User: What is the target, and where does the binder sit on it?

Model: It is a response regulator from Mesorhizobium sp., possibly just one domain of the protein. The binder, an 81-residue minibinder with three helices, lies across a patch of target helices and neighbouring loops. All structures and binding effects here come from computation, not from laboratory measurement.

User: The target sequence is MSISRISGSSSTTRICFAADTPLMQLAEEMLAALGYEPVGFDRSPAALNAFSADPGRFDLVLTDEVMPDMTGVELSGKLHEIRSDLPIVLMTGYGRTLRSRQLTAAGISEVIKKPLLSASVAQCLARHLHSG

The starting binder, our first reference, is HPKTEPEKALDWLQEQHQVYVNVLNMYKRMLKDGDGDKDQLKRLIKIFKREIKMLESIISNLKKIKSEKEAHAYLDRVLNV

Structure prediction before any mutation:
Amino acid sequence: MSISRISGSSSTTRICFAADTPLMQLAEEMLAALGYEPVGFDRSPAALNAFSADPGRFDLVLTDEVMPDMTGVELSGKLHEIRSDLPIVLMTGYGRTLRSRQLTAAGISEVIKKPLLSASVAQCLARHLHSG
Amino acid sequence: HPKTEPEKALDWLQEQHQVYVNVLNMYKRMLKDGDGDKDQLKRLIKIFKREIKMLESIISNLKKIKSEKEAHAYLDRVLNV
């Protein structure tokens, strides 16, 4: 597997990441090493507010499914209403099943199963991000 | 008999382990050959080593569990945090 995002470029792809603190720290390290600029939020309303204030700021959203205020599916739906072209990736735990219609309605482009593994994340992000 | 969910998970974990070992070896060779960004390769090598150790631990523990119910409980605990 090759790493298509190893670059010293001044133009860096920004990833909005919404998850609790331990997963946020792991994902931040992983995304940065893959060559992305992560912007992490430990609560879904904070992510929604930051996105609403500057909808063009992020190139992709990576969100956890289970969060206390809004679930990842609920957050995704709200973001999708603001920007329908935004790629949204949902992280789910073991044994979770989501219906395809629910995912499509919320604008979710792909679901990644935990544990969050760097090569899986890199491949998923490459599928949904354009080089240019 | 169709595979249980824990059996499917074990297959997937073993497949990921092999992929990650192969990629780690590629990064190590790239670093040795001076191919690519040295600092980025060092960070990726550190991350991949940690991910491989985690996969090995989960695989080893899961193989020791005989009960399907206990395998589900184990995977819920380690994969749903």

The first design has two binder mutations, A9->P and Q40->K. A9 grazes target Y94, and Q40 hydrogen-bonds to the backbone of target A33. Does it outperform the reference at binding?

Model: No, it is predicted to underperform badly, with no reliable bound arrangement. Proline could disrupt the first helix, and lysine could lose the hydrogen bond, but their effects can't be separated.

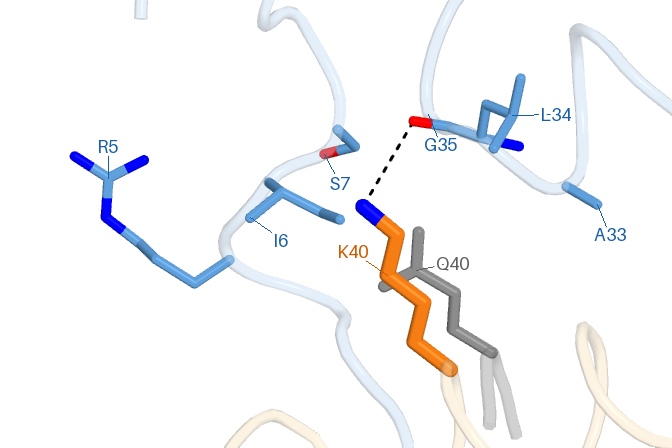
Q40->K near target R5, A33 and L34, with the old side chain gray, the new one orange and target residues blue. Throughout, dashed lines are the polar contacts of just the one model drawn; the text counts only contacts that most of the models share.

User: Give a verdict on I47->L with M54->A: tighter, looser or the same? Both are in the second helix, I47 against target E29 and M54 against target P115.

Model: Much looser, by prediction, and the binder finds no convincing placement. Alanine probably leaves a gap beside the proline, though leucine's different branching may also matter.

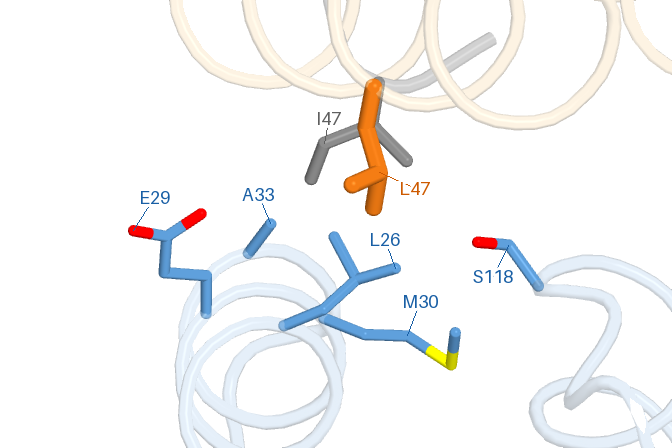
I47->L near target E29, M30 and A33.

User: Tell me whether W12->Y with D76->E affects binding. W12 rests on target P115 and L117, while D76, in the third helix, only brushes target Y94.

Model: It seems to: predicted binding improves, and this becomes the reference. Y12 gives up the tryptophan's packing and just grazes target S120, while E76 now lies against target Y94. Glutamate's extra reach may help, but neither mutation can take the credit alone.

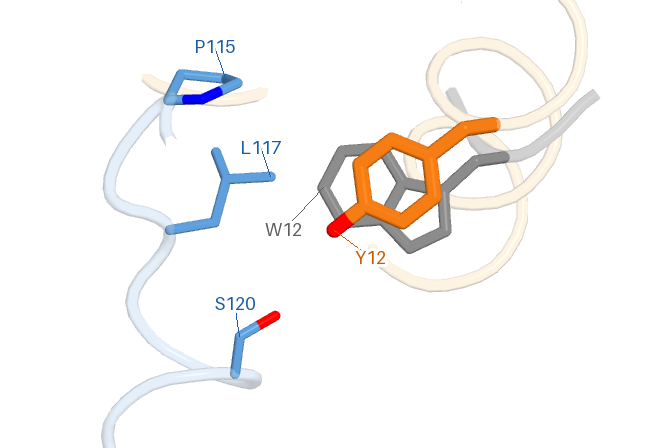
W12->Y with target P115, L117 and S120.

User: L79, in the third helix, packs against target Y94 and P115. With L79->P, is binding tightened or loosened?

Model: Greatly loosened, by the look of the model. The binder shifts, and P79 makes no lasting contact. Binder H72 and E76 lose their interactions with target Y94, as does N80 with target G93. Proline likely distorts the helix end as well as removing leucine's hydrophobic bulk.

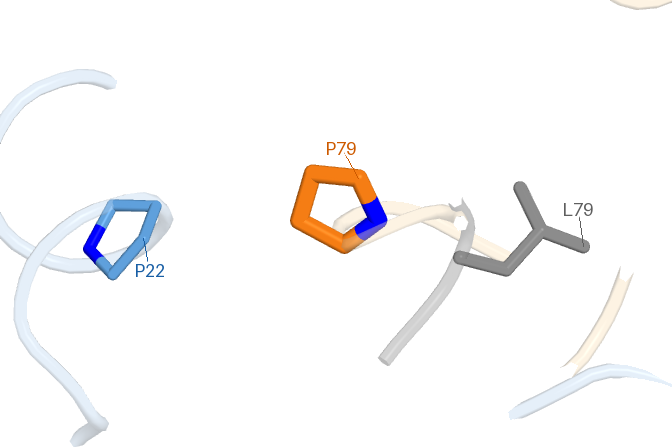
L79->P near target P22, with the old binder laid onto the new pose.

User: E51, in the second helix, packs on target L117 and S118 and hydrogen-bonds to both the backbone and side chain of S118. Could E51->L give a tighter hold?

Model: No, a far looser hold is expected, with no dependable pose. Leucine can't form those hydrogen bonds, which probably help fix the binder in place.

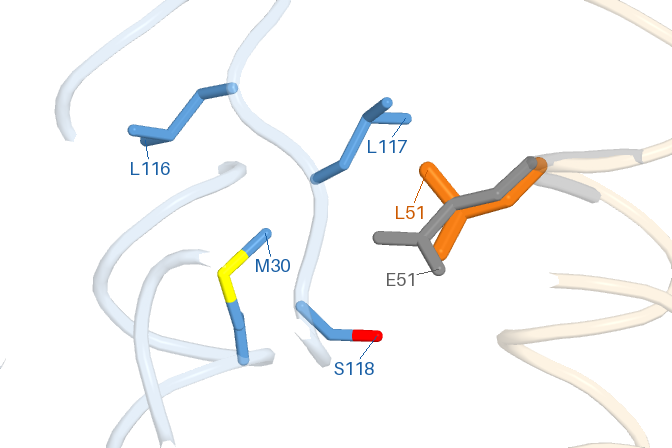
E51->L near target L116, L117 and S118, with the variant laid onto the earlier design's pose.

User: Predict the effect of V81->D on complex formation. V81 ends the binder, and its backbone hydrogen-bonds to target K114.

Model: Complex formation is predicted to be strongly disfavoured, with no clear docking. A backbone bond doesn't require valine, so that contact doesn't explain it. Perhaps a second negative charge at the chain's end is poorly accommodated.

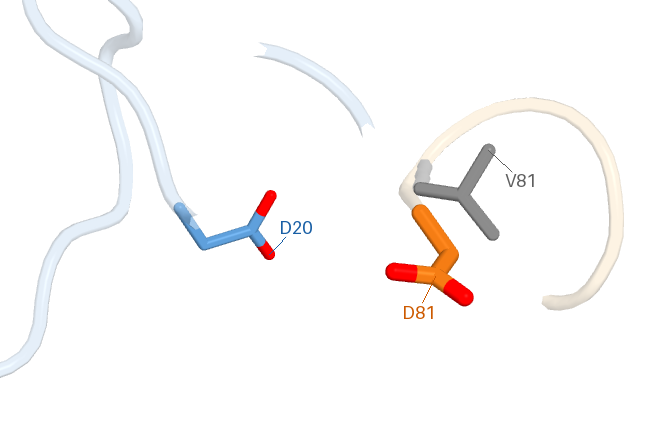
V81->D near target D20.

User: Does E51->Y, replacing the glutamate bonded to target S118, outperform the reference?

Model: No, it falls far short in the prediction, and no trustworthy complex emerges. Tyrosine can hydrogen-bond, but its bulky ring and single hydroxyl are unlikely to reproduce a carboxylate's geometry.

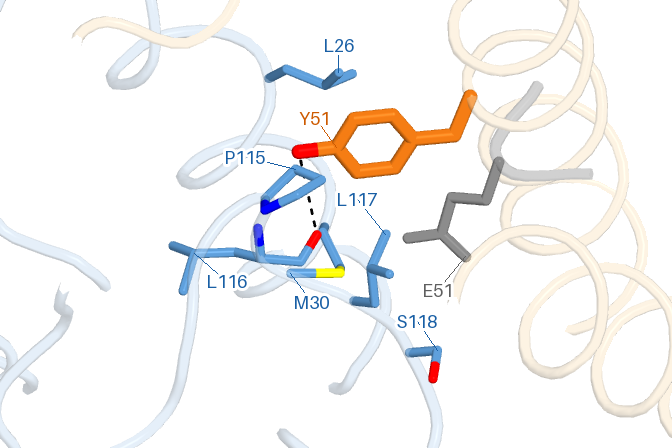
E51->Y with target P115, L116, L117 and S118.

User: Y27, in the first helix, leans on target I3, and L75, in the third, on target Y94. What is the verdict on Y27->Q with L75->V?

Model: Much looser, as modelled. Q27 has no persistent contact, and V75 hardly reaches Y94. Binder Y12 and L79 make new contacts with that tyrosine, and N80 bonds to the backbone of target G95, but binder H72 loses its hydrogen bond to Y94 and E76 its packing there. Either smaller side chain could be responsible.

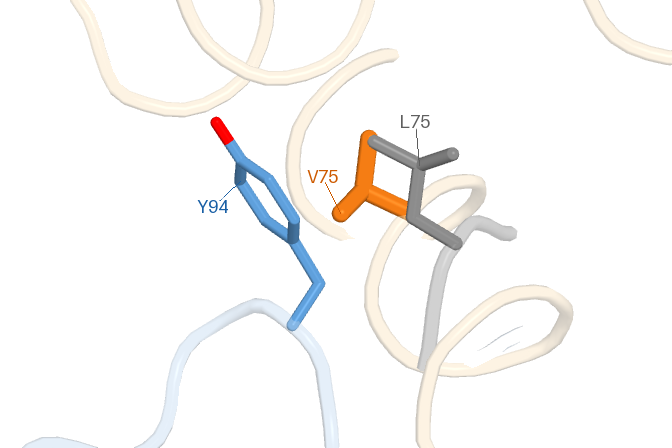
L75->V beside target Y94.

User: Tell me whether A9->E with V81->Y affects binding. In this reference A9 packs on target Y94, and V81 has its backbone bond to target K114.

Model: It seems to: computed binding improves, making this the reference. E9 keeps the packing and adds a salt bridge to target K113. Y81 keeps the backbone bond, packs against target L23, K114 and P115, and hydrogen-bonds to the backbone of target L116. Binder L55 also meets target L117. Both the charge pair and the ring's larger surface plausibly contribute.

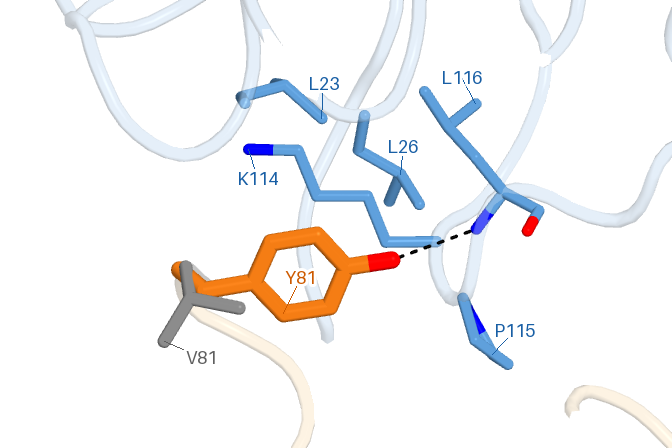
V81->Y with target L23, K114, P115 and L116.

User: E9 pairs with target K113, and both E9 and L75 touch target Y94. With E9->Q and L75->I, is binding tightened or loosened?

Model: Loosened, going by the prediction. Both new residues still touch Y94, but the salt bridge is gone and binder L79 loses its packing on that ring. The missing charge, isoleucine's different shape, or both may be the cause.

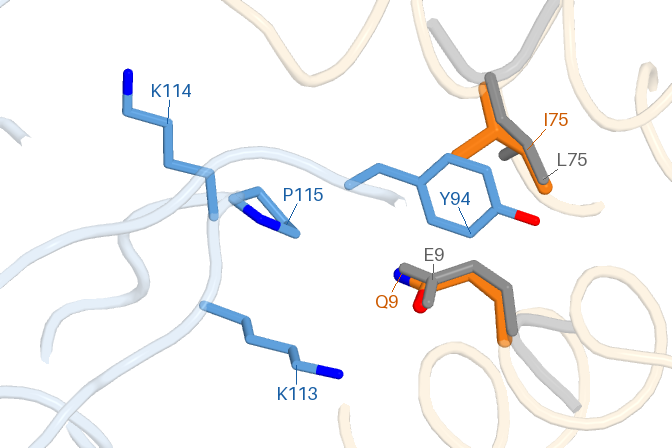
E9->Q and L75->I with target Y94, K113, K114 and P115.

User: Could R50->Y with E51->S give a tighter hold? R50 forms a salt bridge with target E29, and E51 bonds to target S118.

Model: No, the predicted hold is far looser, without a credible pose. Tyrosine lacks arginine's charge and serine lacks glutamate's charge and reach, so two polar anchors probably go at once.

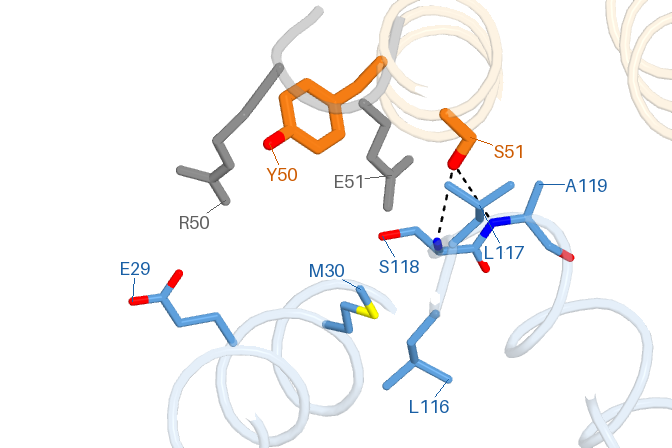
R50->Y and E51->S with target E29, L117 and S118.

User: E5, early in the first helix, only skims target Y94. Predict what E5->K does to complex formation.

Model: It is predicted to leave it essentially unaffected, so the reference stays. K5 skims Y94 too, and the position seems too peripheral for its charge to matter.

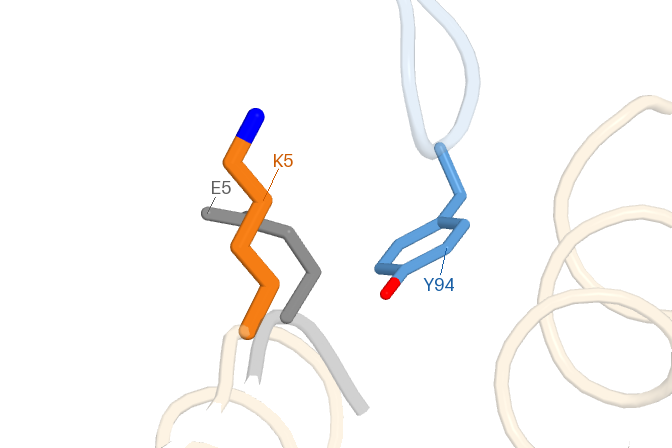
E5->K near target Y94.

User: Does L75->N, changing a leucine that packs on target Y94, outperform the reference?

Model: No, it is expected to do far worse, and the binder has no well-defined position. A small polar amide is probably a poor substitute for leucine against an aromatic ring.

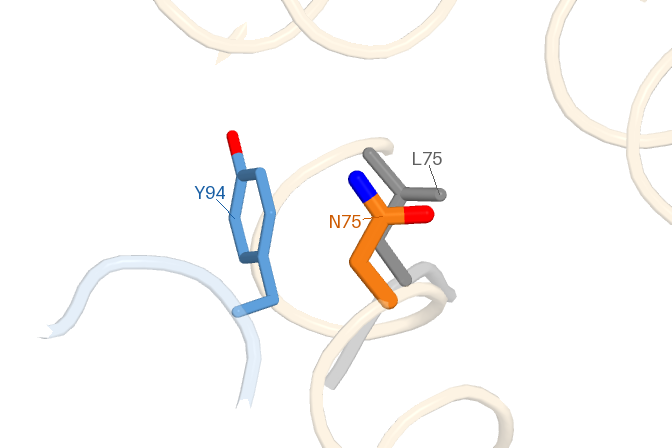
L75->N beside target Y94.

User: Y20, in the first helix, packs on target L117 and A119 and hydrogen-bonds to the target backbone from L117 through S120. Give a verdict on Y20->F.

Model: Looser, in the model. F20 retains the packing but loses the hydrogen bonds. It may be that the rigid ring keeps its demand for space without the hydroxyl that compensated for it.

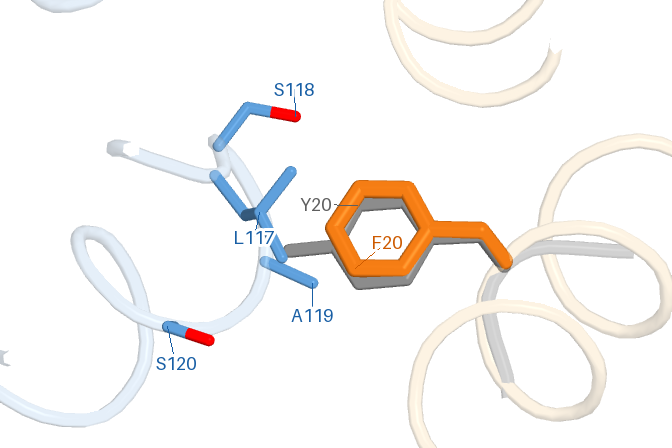
Y20->F with target L117, S118, A119 and S120.

User: Tell me whether L44->V with E51->Q affects binding. L44, in the second helix, rests on target A33, and E51 bonds to target S118.

Model: It seems to: predicted binding weakens sharply, with no reliable docking. Glutamine keeps glutamate's length but loses its charge, while valine may fall short of A33. This pair doesn't show which matters more.

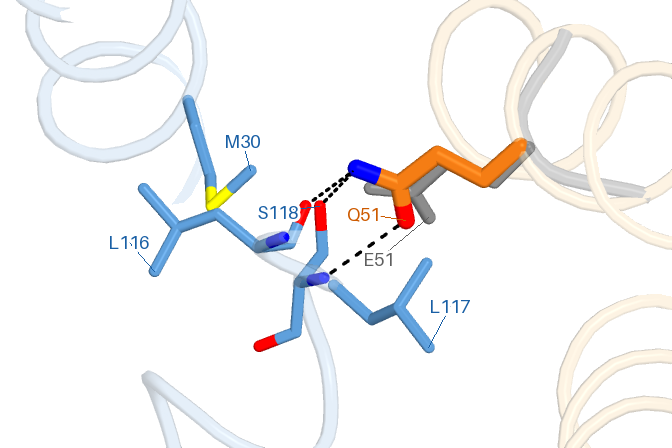
E51->Q with target M30, L116, L117 and S118.

User: With Y20->L, replacing the tyrosine that packs on target L117 and A119 and bonds to the backbone there, is binding tightened or loosened?

Model: Tightened, by the look of the prediction, and this becomes the reference. L20 keeps the packing without the hydrogen bonds. Meanwhile binder Q16 gains a hydrogen bond to target S120, binder Y12 packs on target K113, and binder L44 reaches target L34. Phenylalanine lost the same bonds and did worse, so leucine's smaller size probably lets its neighbours settle closer.

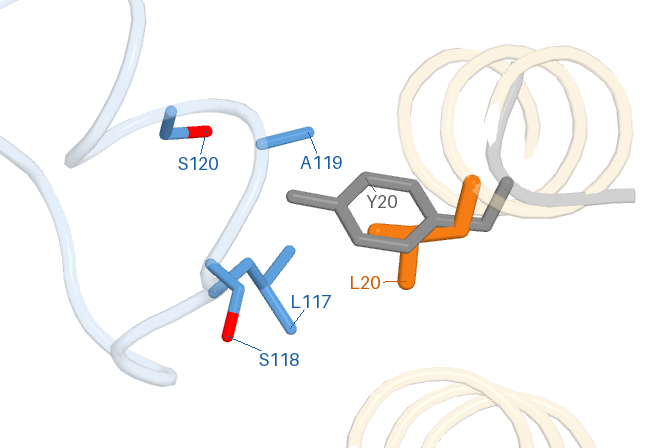
Y20->L with target L117, S118, A119 and S120.

User: L13, in the first helix, touches target P115. Could L13->I give a tighter hold?

Model: No, the modelled hold stays similar, and L13 is kept. I13 has no steady contact with the target, which suggests this one is dispensable, perhaps because binder M54, L79 and Y81 also cover the proline.

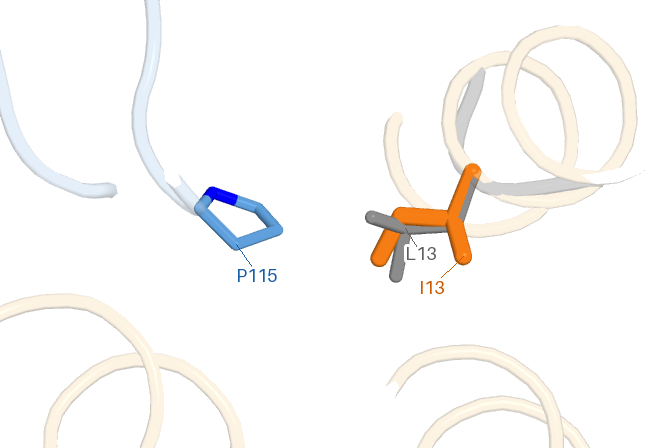
L13->I near target P115.

User: Predict the effect of E51->D on complex formation. The glutamate packs on target L117 and S118 and hydrogen-bonds to the latter.

Model: It is predicted to be disfavoured, though less severely than in the other designs altering this position. D51 keeps the hydrogen bonds and the L117 contact but loses the packing on S118. The carboxylate seems to preserve the anchor, while the shorter chain fits less snugly.

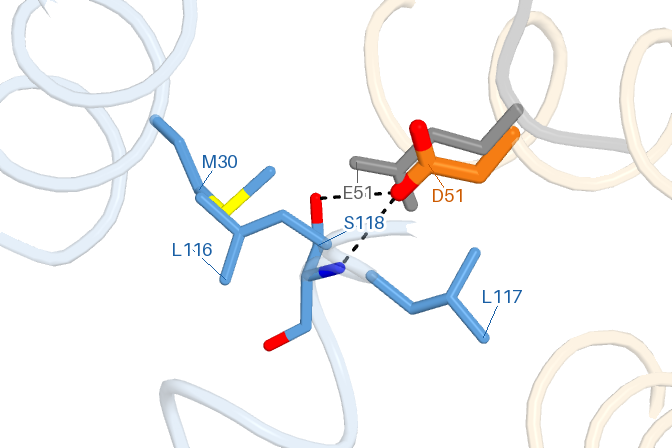
E51->D with target M30, L116, L117 and S118.

User: Does E9->D outperform the reference? E9 packs on target Y94 and forms the salt bridge to target K113.

Model: No, it is predicted to underperform. D9 packs on Y94 and hydrogen-bonds to it, but loses the salt bridge, probably for lack of reach. Binder V23 gains a contact with target I3, while binder L13 loses its packing on target P115, and Y81 its packing on target K114.

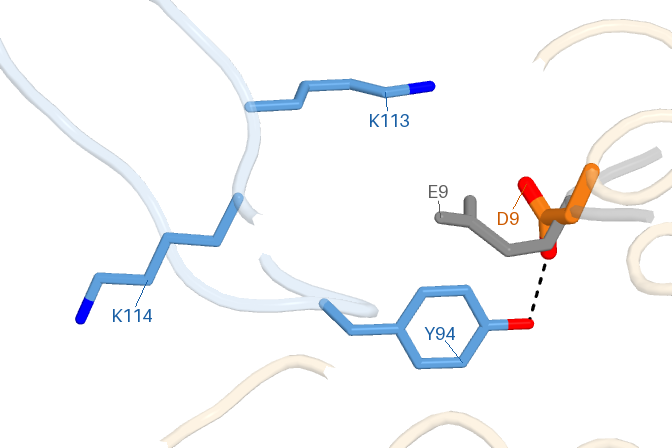
E9->D with target Y94, K113 and K114.

User: Which design is best overall?

Model: The one carrying A9->E, W12->Y, Y20->L, D76->E and V81->Y. It is predicted to bind far better than the starting binder, with a confidently modelled interface.

Its sequence is HPKTEPEKELDYLQEQHQVLVNVLNMYKRMLKDGDGDKDQLKRLIKIFKREIKMLESIISNLKKIKSEKEAHAYLERVLNY

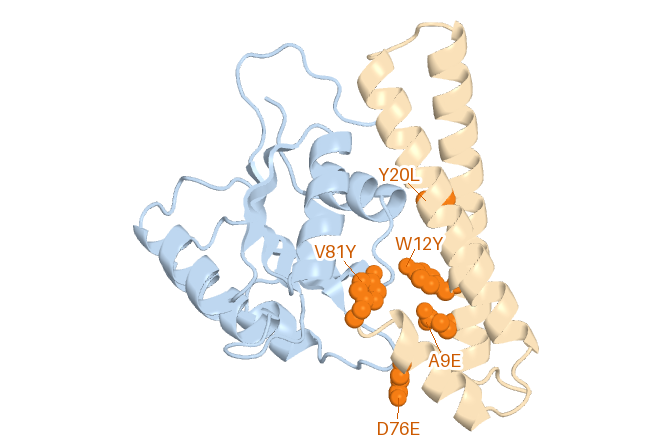
The final complex, with the target pale blue, the binder pale orange and side chains that differ from the start as orange spheres.

User: What does this target want from a binder?

Model: The predictions favor a hydrophobic face held in place by polar side chains of the right length. The best-supported anchor is glutamate at binder position 51, bonded to target S118. Glutamate is also favored at 9, where it reaches target K113. Binder R50, paired with target E29, is worth keeping, though it was never changed alone.

Around target Y94 and P115, the predictions favor leucines at binder positions 75 and 79, supported by H72, E76 and M54. Against target L117 and A119, position 20 does best with leucine, then tyrosine, then phenylalanine. Tyrosine suits position 81, offering both packing and a hydrogen bond, although it arrived together with E9. Binder Q40, L44 and I47 cover target A33 and E29, but their individual importance is unresolved.

The predictions argue against proline at 79, aspartate at 81, asparagine at 75, shortening either glutamate anchor, and removing the carboxylate at 51. Positions 5 and 13 tolerate the changes tried, with no predicted gain.